The target is prefoldin subunit beta from Candidatus Altarchaeales.

Target sequence: MEMQDEVRNKIMQYQQMQEGLQYFMIQEQQLKSKISESEEALKKIENYNEGKIYAIVGRIMVETKKDETIAKLKEDKDIAEVRLKSMERQEAKLKEGITKLGTELQTFLQQAQPTQGGN

Starting nanobody, numbered sequentially along the chain: QVQLVESGGGLVQAGGSLRLSCAASGLFYPNNALAWFRRAPGKEREFVAAINGDDDSTYYADSVKGRFTISRDHAKNTVSLQMNSLRPEDTAVYYCAATFLNLDDDAYEDWIYYYWGQGTRVTVSA

Here is the predicted structure of the unmutated complex.
């Protein structure tokens, strides 16, 4: 029936939007972890005045310079922070869309069963 | 399951034209934005073009403006990329991508797109 197909399509849309939301949440958590790791590394390296510093590159450690490592960590953190803000903005838009679709679905179901909705 | 299947790739001489197509199945949200990205050998994936789901507004990478045209057939749920005046540097695997979001300044970012096809190869000979 046409009504059941419309309800099915809206339910599928709602589920797909929820999948998108989960995708953004996972990506945001990964970015937050990267930012936290960069902040911790910056705190430890800025007070490290003597001795050698090493970067992990895949399976090996490579000696690196303090000033270059600090600059790289700050850059990586800044890039991750910008991307995180953009993802959070997109997540908010997706949540708004999910809410609107949920309301439309409730309205649609009430129109299909007019004696059960309302108050 | 969402599936994006690209077609229309092939070998073409510089100055020639190709039309890529992407069939999208299992997408139920009517405002899905669709895009094309490409990856040349040894390079990172880069944005080519996108079409916004709500108003069909279009976005293009600077390198393809005026040569490529993205279009959408809502009845067939397909997106196409008309590629004219092809150059050897357009040689790449072209990927179709989709998102539920309305596009804005982020249209060129690959992380906004949740669904991806496996790609179709385009080779432009000198």
């Amino acid at each position: 029936m046409e009504m059941q197909d419309e309800v099915r399509n809206k339910i599928m849309q709602y589920q797909q939007m929820q999948e998108g939301l989960q995708y953004f949440m996972i990506q945001e958590q990964q970015l937050k972890s990267k930012i936290s790791e960069s902040e911790e590394a910056l705190k430890k390296i800025e007070n490290y005045n003597e001795g050698k510093i090493y970067a992990i590159v895949g399976r090996i450690m490579v000696e690196t310079k303090k000033d270059e490592t600090i600059a790289k960590l700050k850059e990586d953190k800044d890039i991750a922070e910008v991307r995180l803000k953009s993802m959070e903005r997109q997540e908010a838009k997706l949540k708004e869309g999910i809410t609107k679709l949920g309301t439309e679905l409730q309205t649609f179901l009430q129109q299909a069963q007019p004696t059960q909705g309302g108050n | 399951q969402v599936q994006l299947v690209e077609s229309g790739g092939g070998l073409v001489q510089a100055g020639g034209s190709l039309r890529l197509s992407c069939a999208a199945s299992g997408l139920f949200y009517p405002n899905n934005a669709l895009a094309w990205f490409r990856r040349a050998p040894g390079k990172e994936r880069e944005f080519v073009a996108a079409i916004n789901g709500d108003d069909d507004s279009t976005y293009y990478a600077d390198s393809v403006k005026g040569r490529f045209t993205i279009s959408r057939d809502h009845a067939k749920n397909t997106v196409s990329l008309q590629m004219n005046s092809l150059r050897p540097e357009d040689t790449a695997v072209y990927y179709c991508a989709a998102t539920f979001l309305n596009l804005d300044d982020d249209a060129y970012e690959d992380w906004i797109y949740y669904y991806w096809g496996q790609g179709t190869r385009v080779t432009v000979s000198a």

All structures and binding outcomes here are computational predictions, and none has been measured.

What happens when F28Y/Y29L alters two neighbouring aromatics in the binder's CDR1? Predicted binding is unchanged, and the starting design remains the current lead. Tyr28 keeps a backbone hydrogen bond to target Gln16, loses the one to Gln13, and rests against Asn9 instead of Met12. Leu29 gives up the tyrosine's contacts with target Gln13 and Met17, which suggests that they are dispensable.

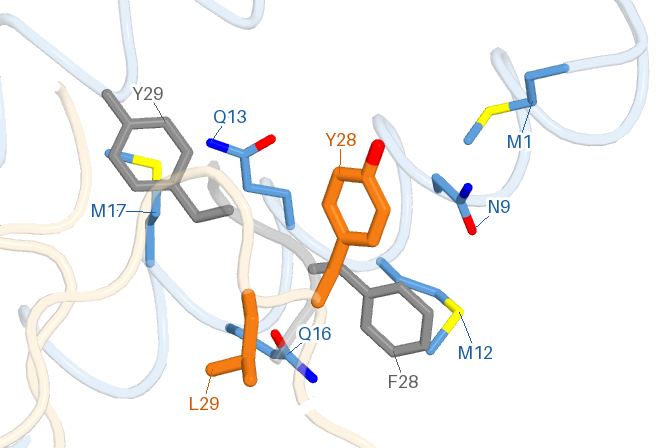
F28Y/Y29L near target Asn9, Met12, Gln13, Gln16 and Met17, with old side chains gray, new ones orange and target residues blue. Here and below, any dashes link polar atoms that lie close in one sampled model; a bond that most other predictions lack is treated as absent in the text.

How does a small polar residue fare in the same loop, with F28T? This design ranks about level with the current lead and is set aside. Like phenylalanine, threonine touches target Met12 and makes backbone hydrogen bonds to Gln13 and Gln16, so those contacts seem not to need a ring.

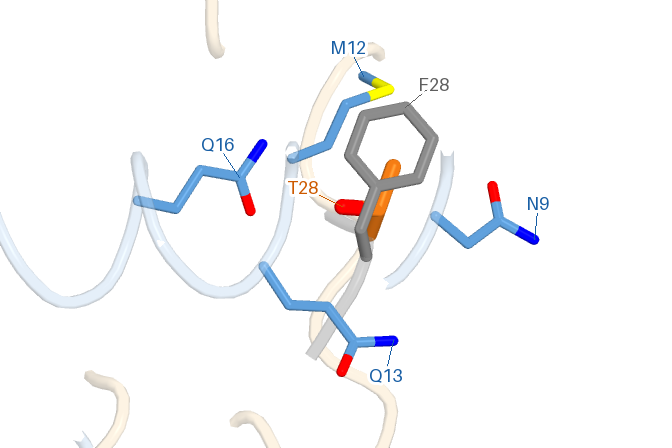
F28T beside target Met12, Gln13 and Gln16.

What does N102D/Y114H do in CDR3? The pair is expected to leave affinity as it is, and neither change is kept. Binder residue 102 only grazes target Gln90, whether neutral or charged. His114 lies against target Gly20 and Tyr23 as the tyrosine does, and also reaches Phe24 without evident benefit.

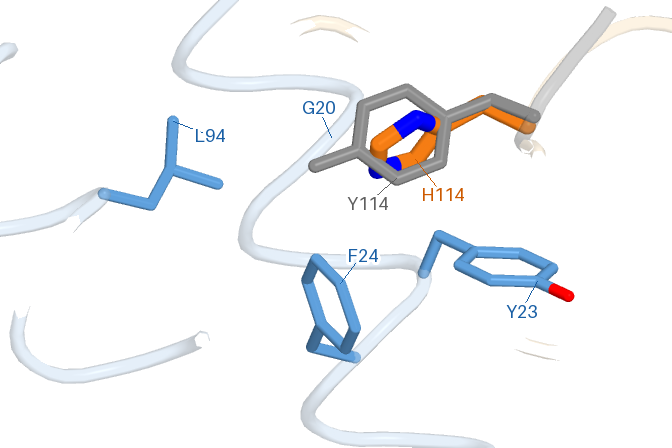
Y114H with target Gly20, Tyr23 and Phe24.

What follows when F100E swaps a CDR3 ring for an acid? Predicted binding is reduced, so Phe100 stays. In the current lead it sits against target Gln16 and Met17, whereas the glutamate design cannot be placed reliably on the target. A charge may be costly to bury beside methionine, though there are no dependable contacts to confirm this.

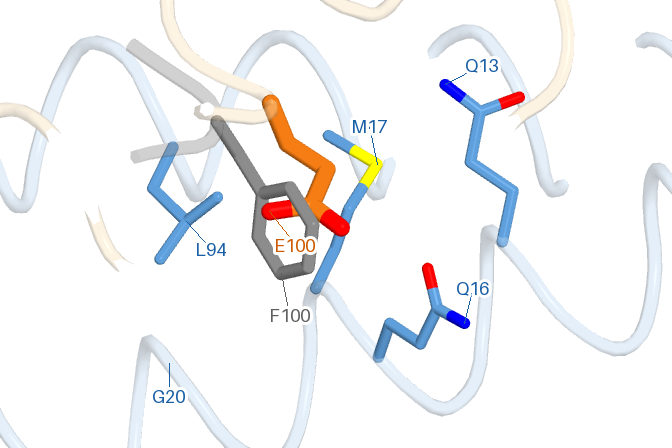
F100E near target Gln16, Met17 and Gly20.

And if Y114S shortens the binder's tyrosine to serine? The ranking hardly moves, and the current lead stands. Serine loses the contact with target Gly20 but still meets Tyr23, suggesting that the large ring adds little overall.

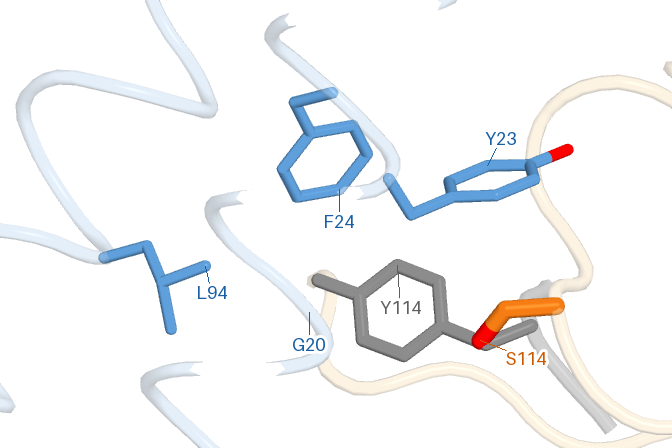
Y114S alongside target Gly20 and Tyr23.

What comes of trimming a side chain to a methyl group, with F100A? No shift in affinity is expected, and the change is dropped. Where phenylalanine leans on target Gln16 and Met17, alanine only brushes Met17. Binder Tyr29 also loses Met17, while binder Val2 picks up Gln16. Since the ring can go, the trouble with glutamate more likely lies in its charge.

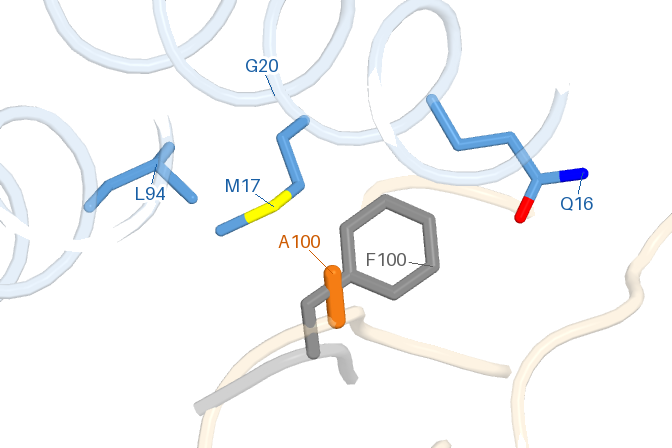
F100A facing target Gln16 and Met17.

How does F100V/D104G, which shrinks one side chain and removes another, compare? It ranks about the same and is not adopted. Val100 keeps target Met17 but lets go of Gln16. Gly104 forfeits the aspartate's salt bridges to target Arg89 and Lys93, and binder Asp106 loses its bridge to Arg89. A new bridge from binder Glu109 to target Arg83 may compensate, but the two changes cannot be judged separately.

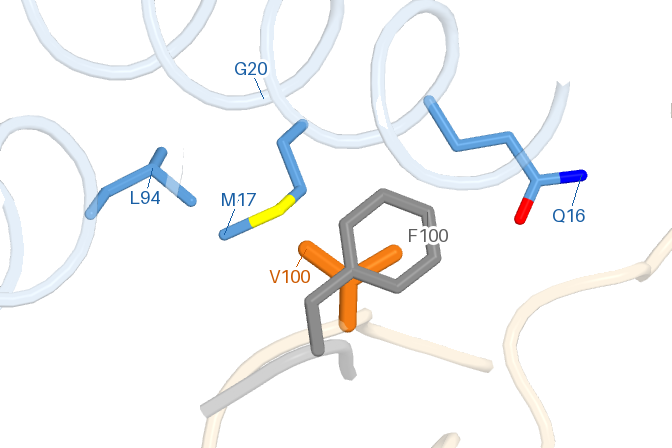
F100V among target Gln16, Met17, Gly20 and Leu94.

What does a proline do late in CDR3, with Y114P? This design is expected to be a stronger binder and becomes the current lead. Pro114 retains the contact with target Tyr23 and loses Gly20. Serine does the same without any gain, so contacts alone do not explain the result. Proline restricts the backbone and may hold the loop in a shape suited to the target's helices.

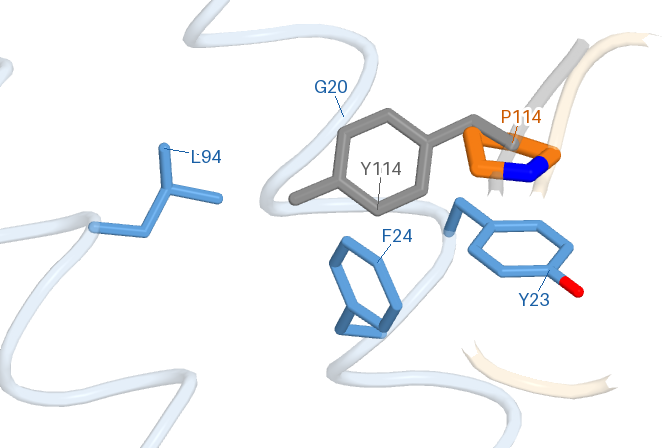
Y114P next to target Gly20, Tyr23 and Phe24.

With Pro114 in place, what is the effect of Y113E next door? It is expected to reduce affinity, and Tyr113 is retained. That tyrosine makes only glancing contact with target Tyr23, yet the glutamate design has no trustworthy bound arrangement. Perhaps the ring supports the binder's own loop, or another charge is unwelcome in an already acidic stretch.

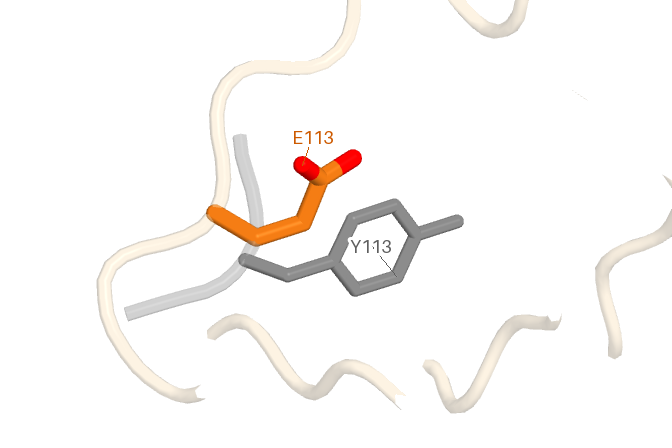
Y113E, with no target residue near enough to be drawn.

What about F28Y by itself? Predicted binding stays level, so Phe28 remains. Either ring lies against target Met12 and Gln13, with backbone hydrogen bonds to Gln13 and Gln16. The added hydroxyl finds no new partner, and binder Pro30 loses touch with Gln13 at no apparent cost.

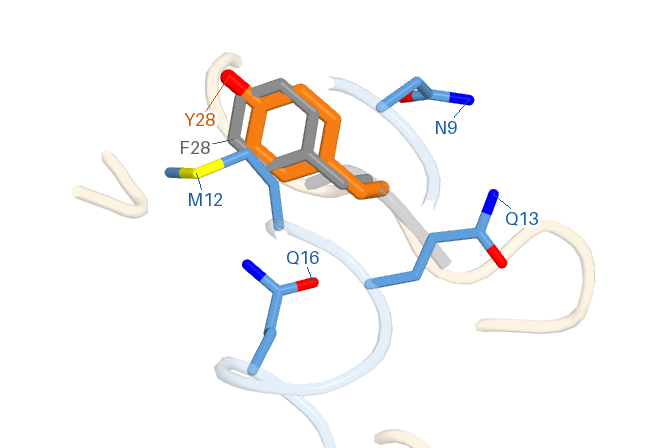
F28Y beside target Met12, Gln13 and Gln16.

Where does F100S/P114L leave the design? It ranks lower, and both changes are discarded. In the current lead, Phe100 meets target Gln16 and Gly20 while Pro114 meets Tyr23, but the new design's placement is too uncertain to read. Losing proline's rigidity, putting a polar group at position 100, or both could be responsible.

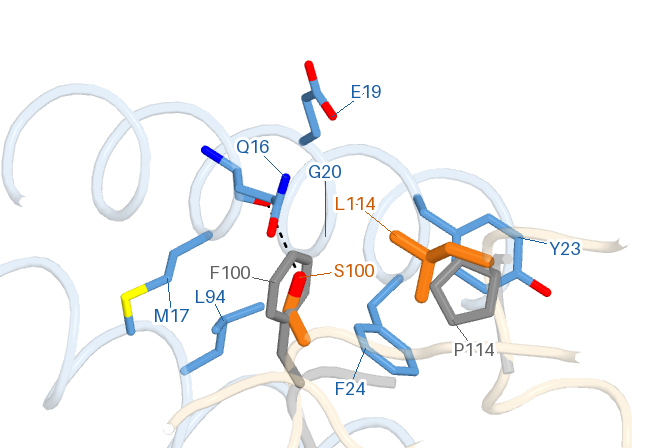
F100S/P114L near target Gln16, Gly20, Tyr23 and Phe24.

Does the length of a CDR3 acid matter, as in E109D? Predicted binding is unchanged, and Glu109 stays. The glutamate forms a salt bridge with target Arg83, whereas the shorter aspartate merely skims Ser86. That bridge appears to contribute little in this setting.

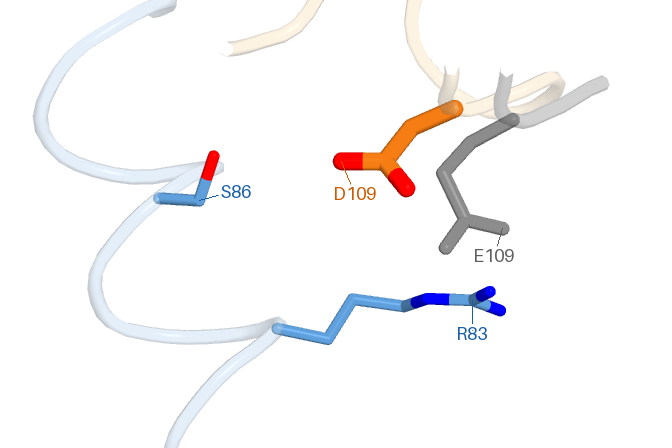
E109D with target Arg83 and Ser86.

What happens when W111L/I112L puts two leucines side by side in CDR3? Predicted binding is greatly improved, making this the current lead. Leu111 preserves the tryptophan's backbone hydrogen bond to target Tyr23 and its contact with Arg83, and trades Met87 for Leu31. Whereas Ile112 scarcely reaches target Phe24, Leu112 settles against Ser86, Met87 and Gln90.

Nearby, binder Glu109 now leans on target Arg83 and binder Asp110 gains a salt bridge to it, although binder Leu101 loses target Phe24. The leucines plausibly let the loop fit more closely against the helices, but because they arrive together, neither can take the credit alone.

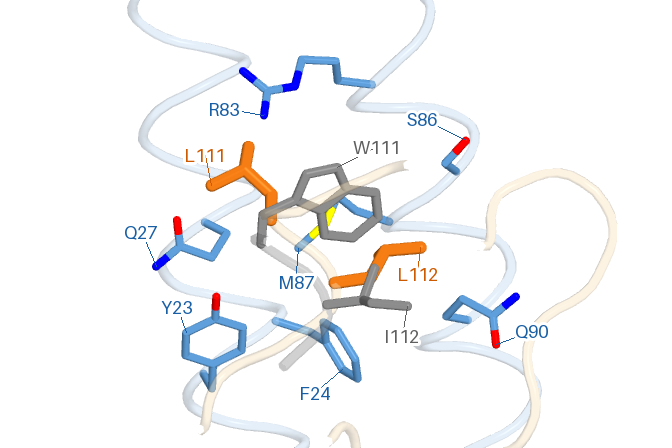
W111L/I112L among target Tyr23, Phe24, Arg83, Ser86, Met87 and Gln90.

How does an aromatic ring fare there now, with L111F? The design is expected to be a weaker binder, so Leu111 is kept. Phenylalanine holds the backbone bond to target Tyr23 and still touches Arg83, but exchanges Leu31 for Ser86 and Met87. Binder Glu109 and Asp110 both lose their salt bridges to Arg83. A bulky ring here, like the earlier tryptophan, may hinder the loop from bringing both acids to that arginine.

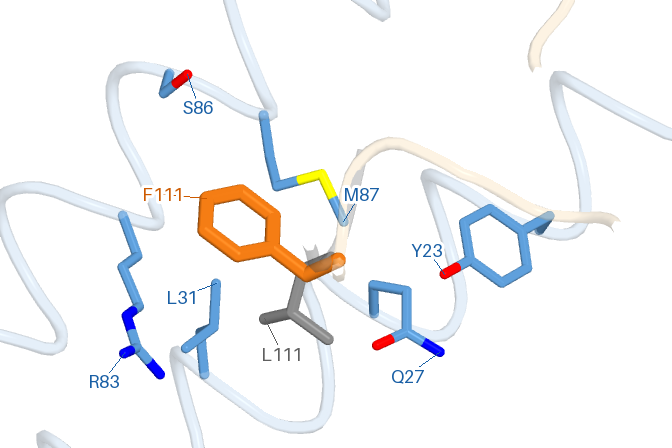
L111F with target Tyr23, Leu31, Arg83, Ser86 and Met87.

What if D104E lengthens one of the binder's acids? Expected affinity is about the same, and Asp104 remains. In the current lead the aspartate hardly meets target Arg89, while glutamate lies along it and forms a salt bridge. Binder Leu111 meanwhile loses target Leu31, which may offset the added attraction.

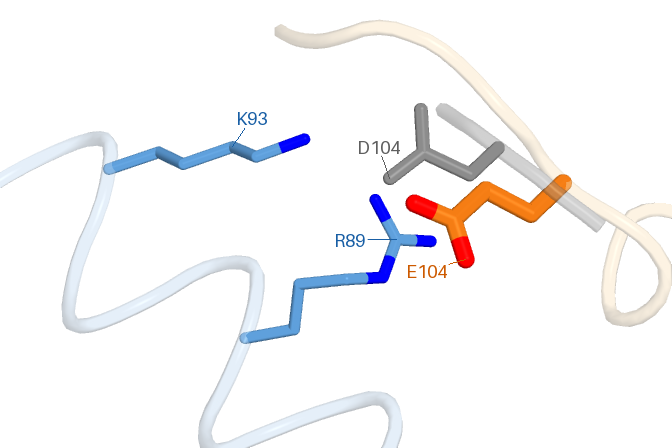
D104E near target Arg89 and Lys93.

What does F100V do alone, on the current lead? It is expected to enhance affinity and is carried forward. Here Phe100 touches target Gly20, Phe24 and Leu94, and valine keeps Gly20 and Leu94 while exchanging Phe24 for Gln16. Binder Leu101 and Leu112 both gain Phe24, giving up target Lys93 and Ser86 respectively, and binder Asp104 gains a hydrogen bond to target Gln90.

The smaller hydrophobic residue seems to free Phe24 for the leucines. Its earlier neutral showing comes with D104G and a different CDR3, and either difference could mask the benefit.

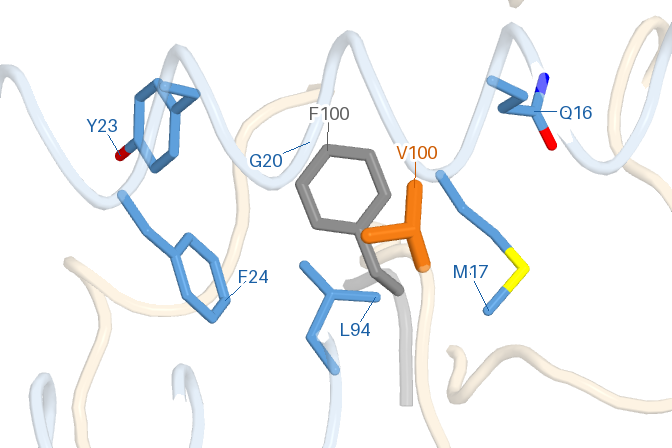
F100V among target Gln16, Gly20, Phe24 and Leu94.

The best design overall carries F100V/W111L/I112L/Y114P, has a confidently predicted interface and ranks far higher than the start.

Final sequence: QVQLVESGGGLVQAGGSLRLSCAASGLFYPNNALAWFRRAPGKEREFVAAINGDDDSTYYADSVKGRFTISRDHAKNTVSLQMNSLRPEDTAVYYCAATVLNLDDDAYEDLLYPYWGQGTRVTVSA

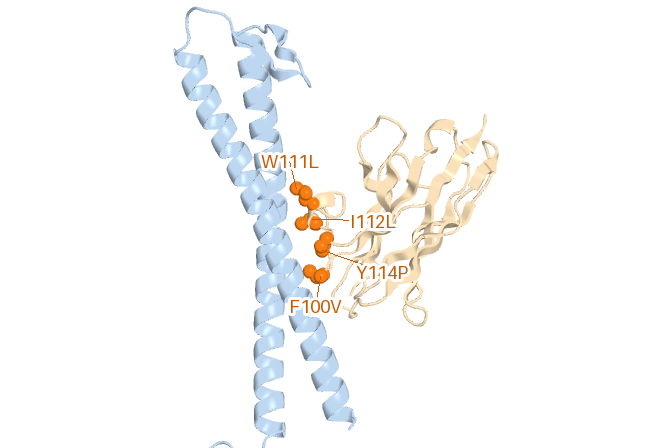
The whole final complex, with the target pale blue, the binder pale orange and side chains that differ from the start as orange spheres.

What, then, does this target want from a binder? The predictions favor a CDR3 that lays modestly sized aliphatic side chains against its helices. Val100 meets target Gly20 and Leu94, Leu101 and Leu112 share Phe24 and Gln90, and Leu111 reaches Leu31, Arg83 and Met87. Proline is preferred at binder position 114, beside target Tyr23, which also takes backbone hydrogen bonds from Leu111 and Tyr113.

Around this core, binder Asp104, Asp106, Glu109 and Asp110 complement target Arg83, Arg89 and Lys93, although individual bridges can come and go with little predicted effect. CDR1 touches target Met12, Gln13 and Gln16 and tolerates the changes tried. The predictions argue against glutamate at binder position 100 or 113, phenylalanine at 111, and serine at 100 combined with leucine at 114.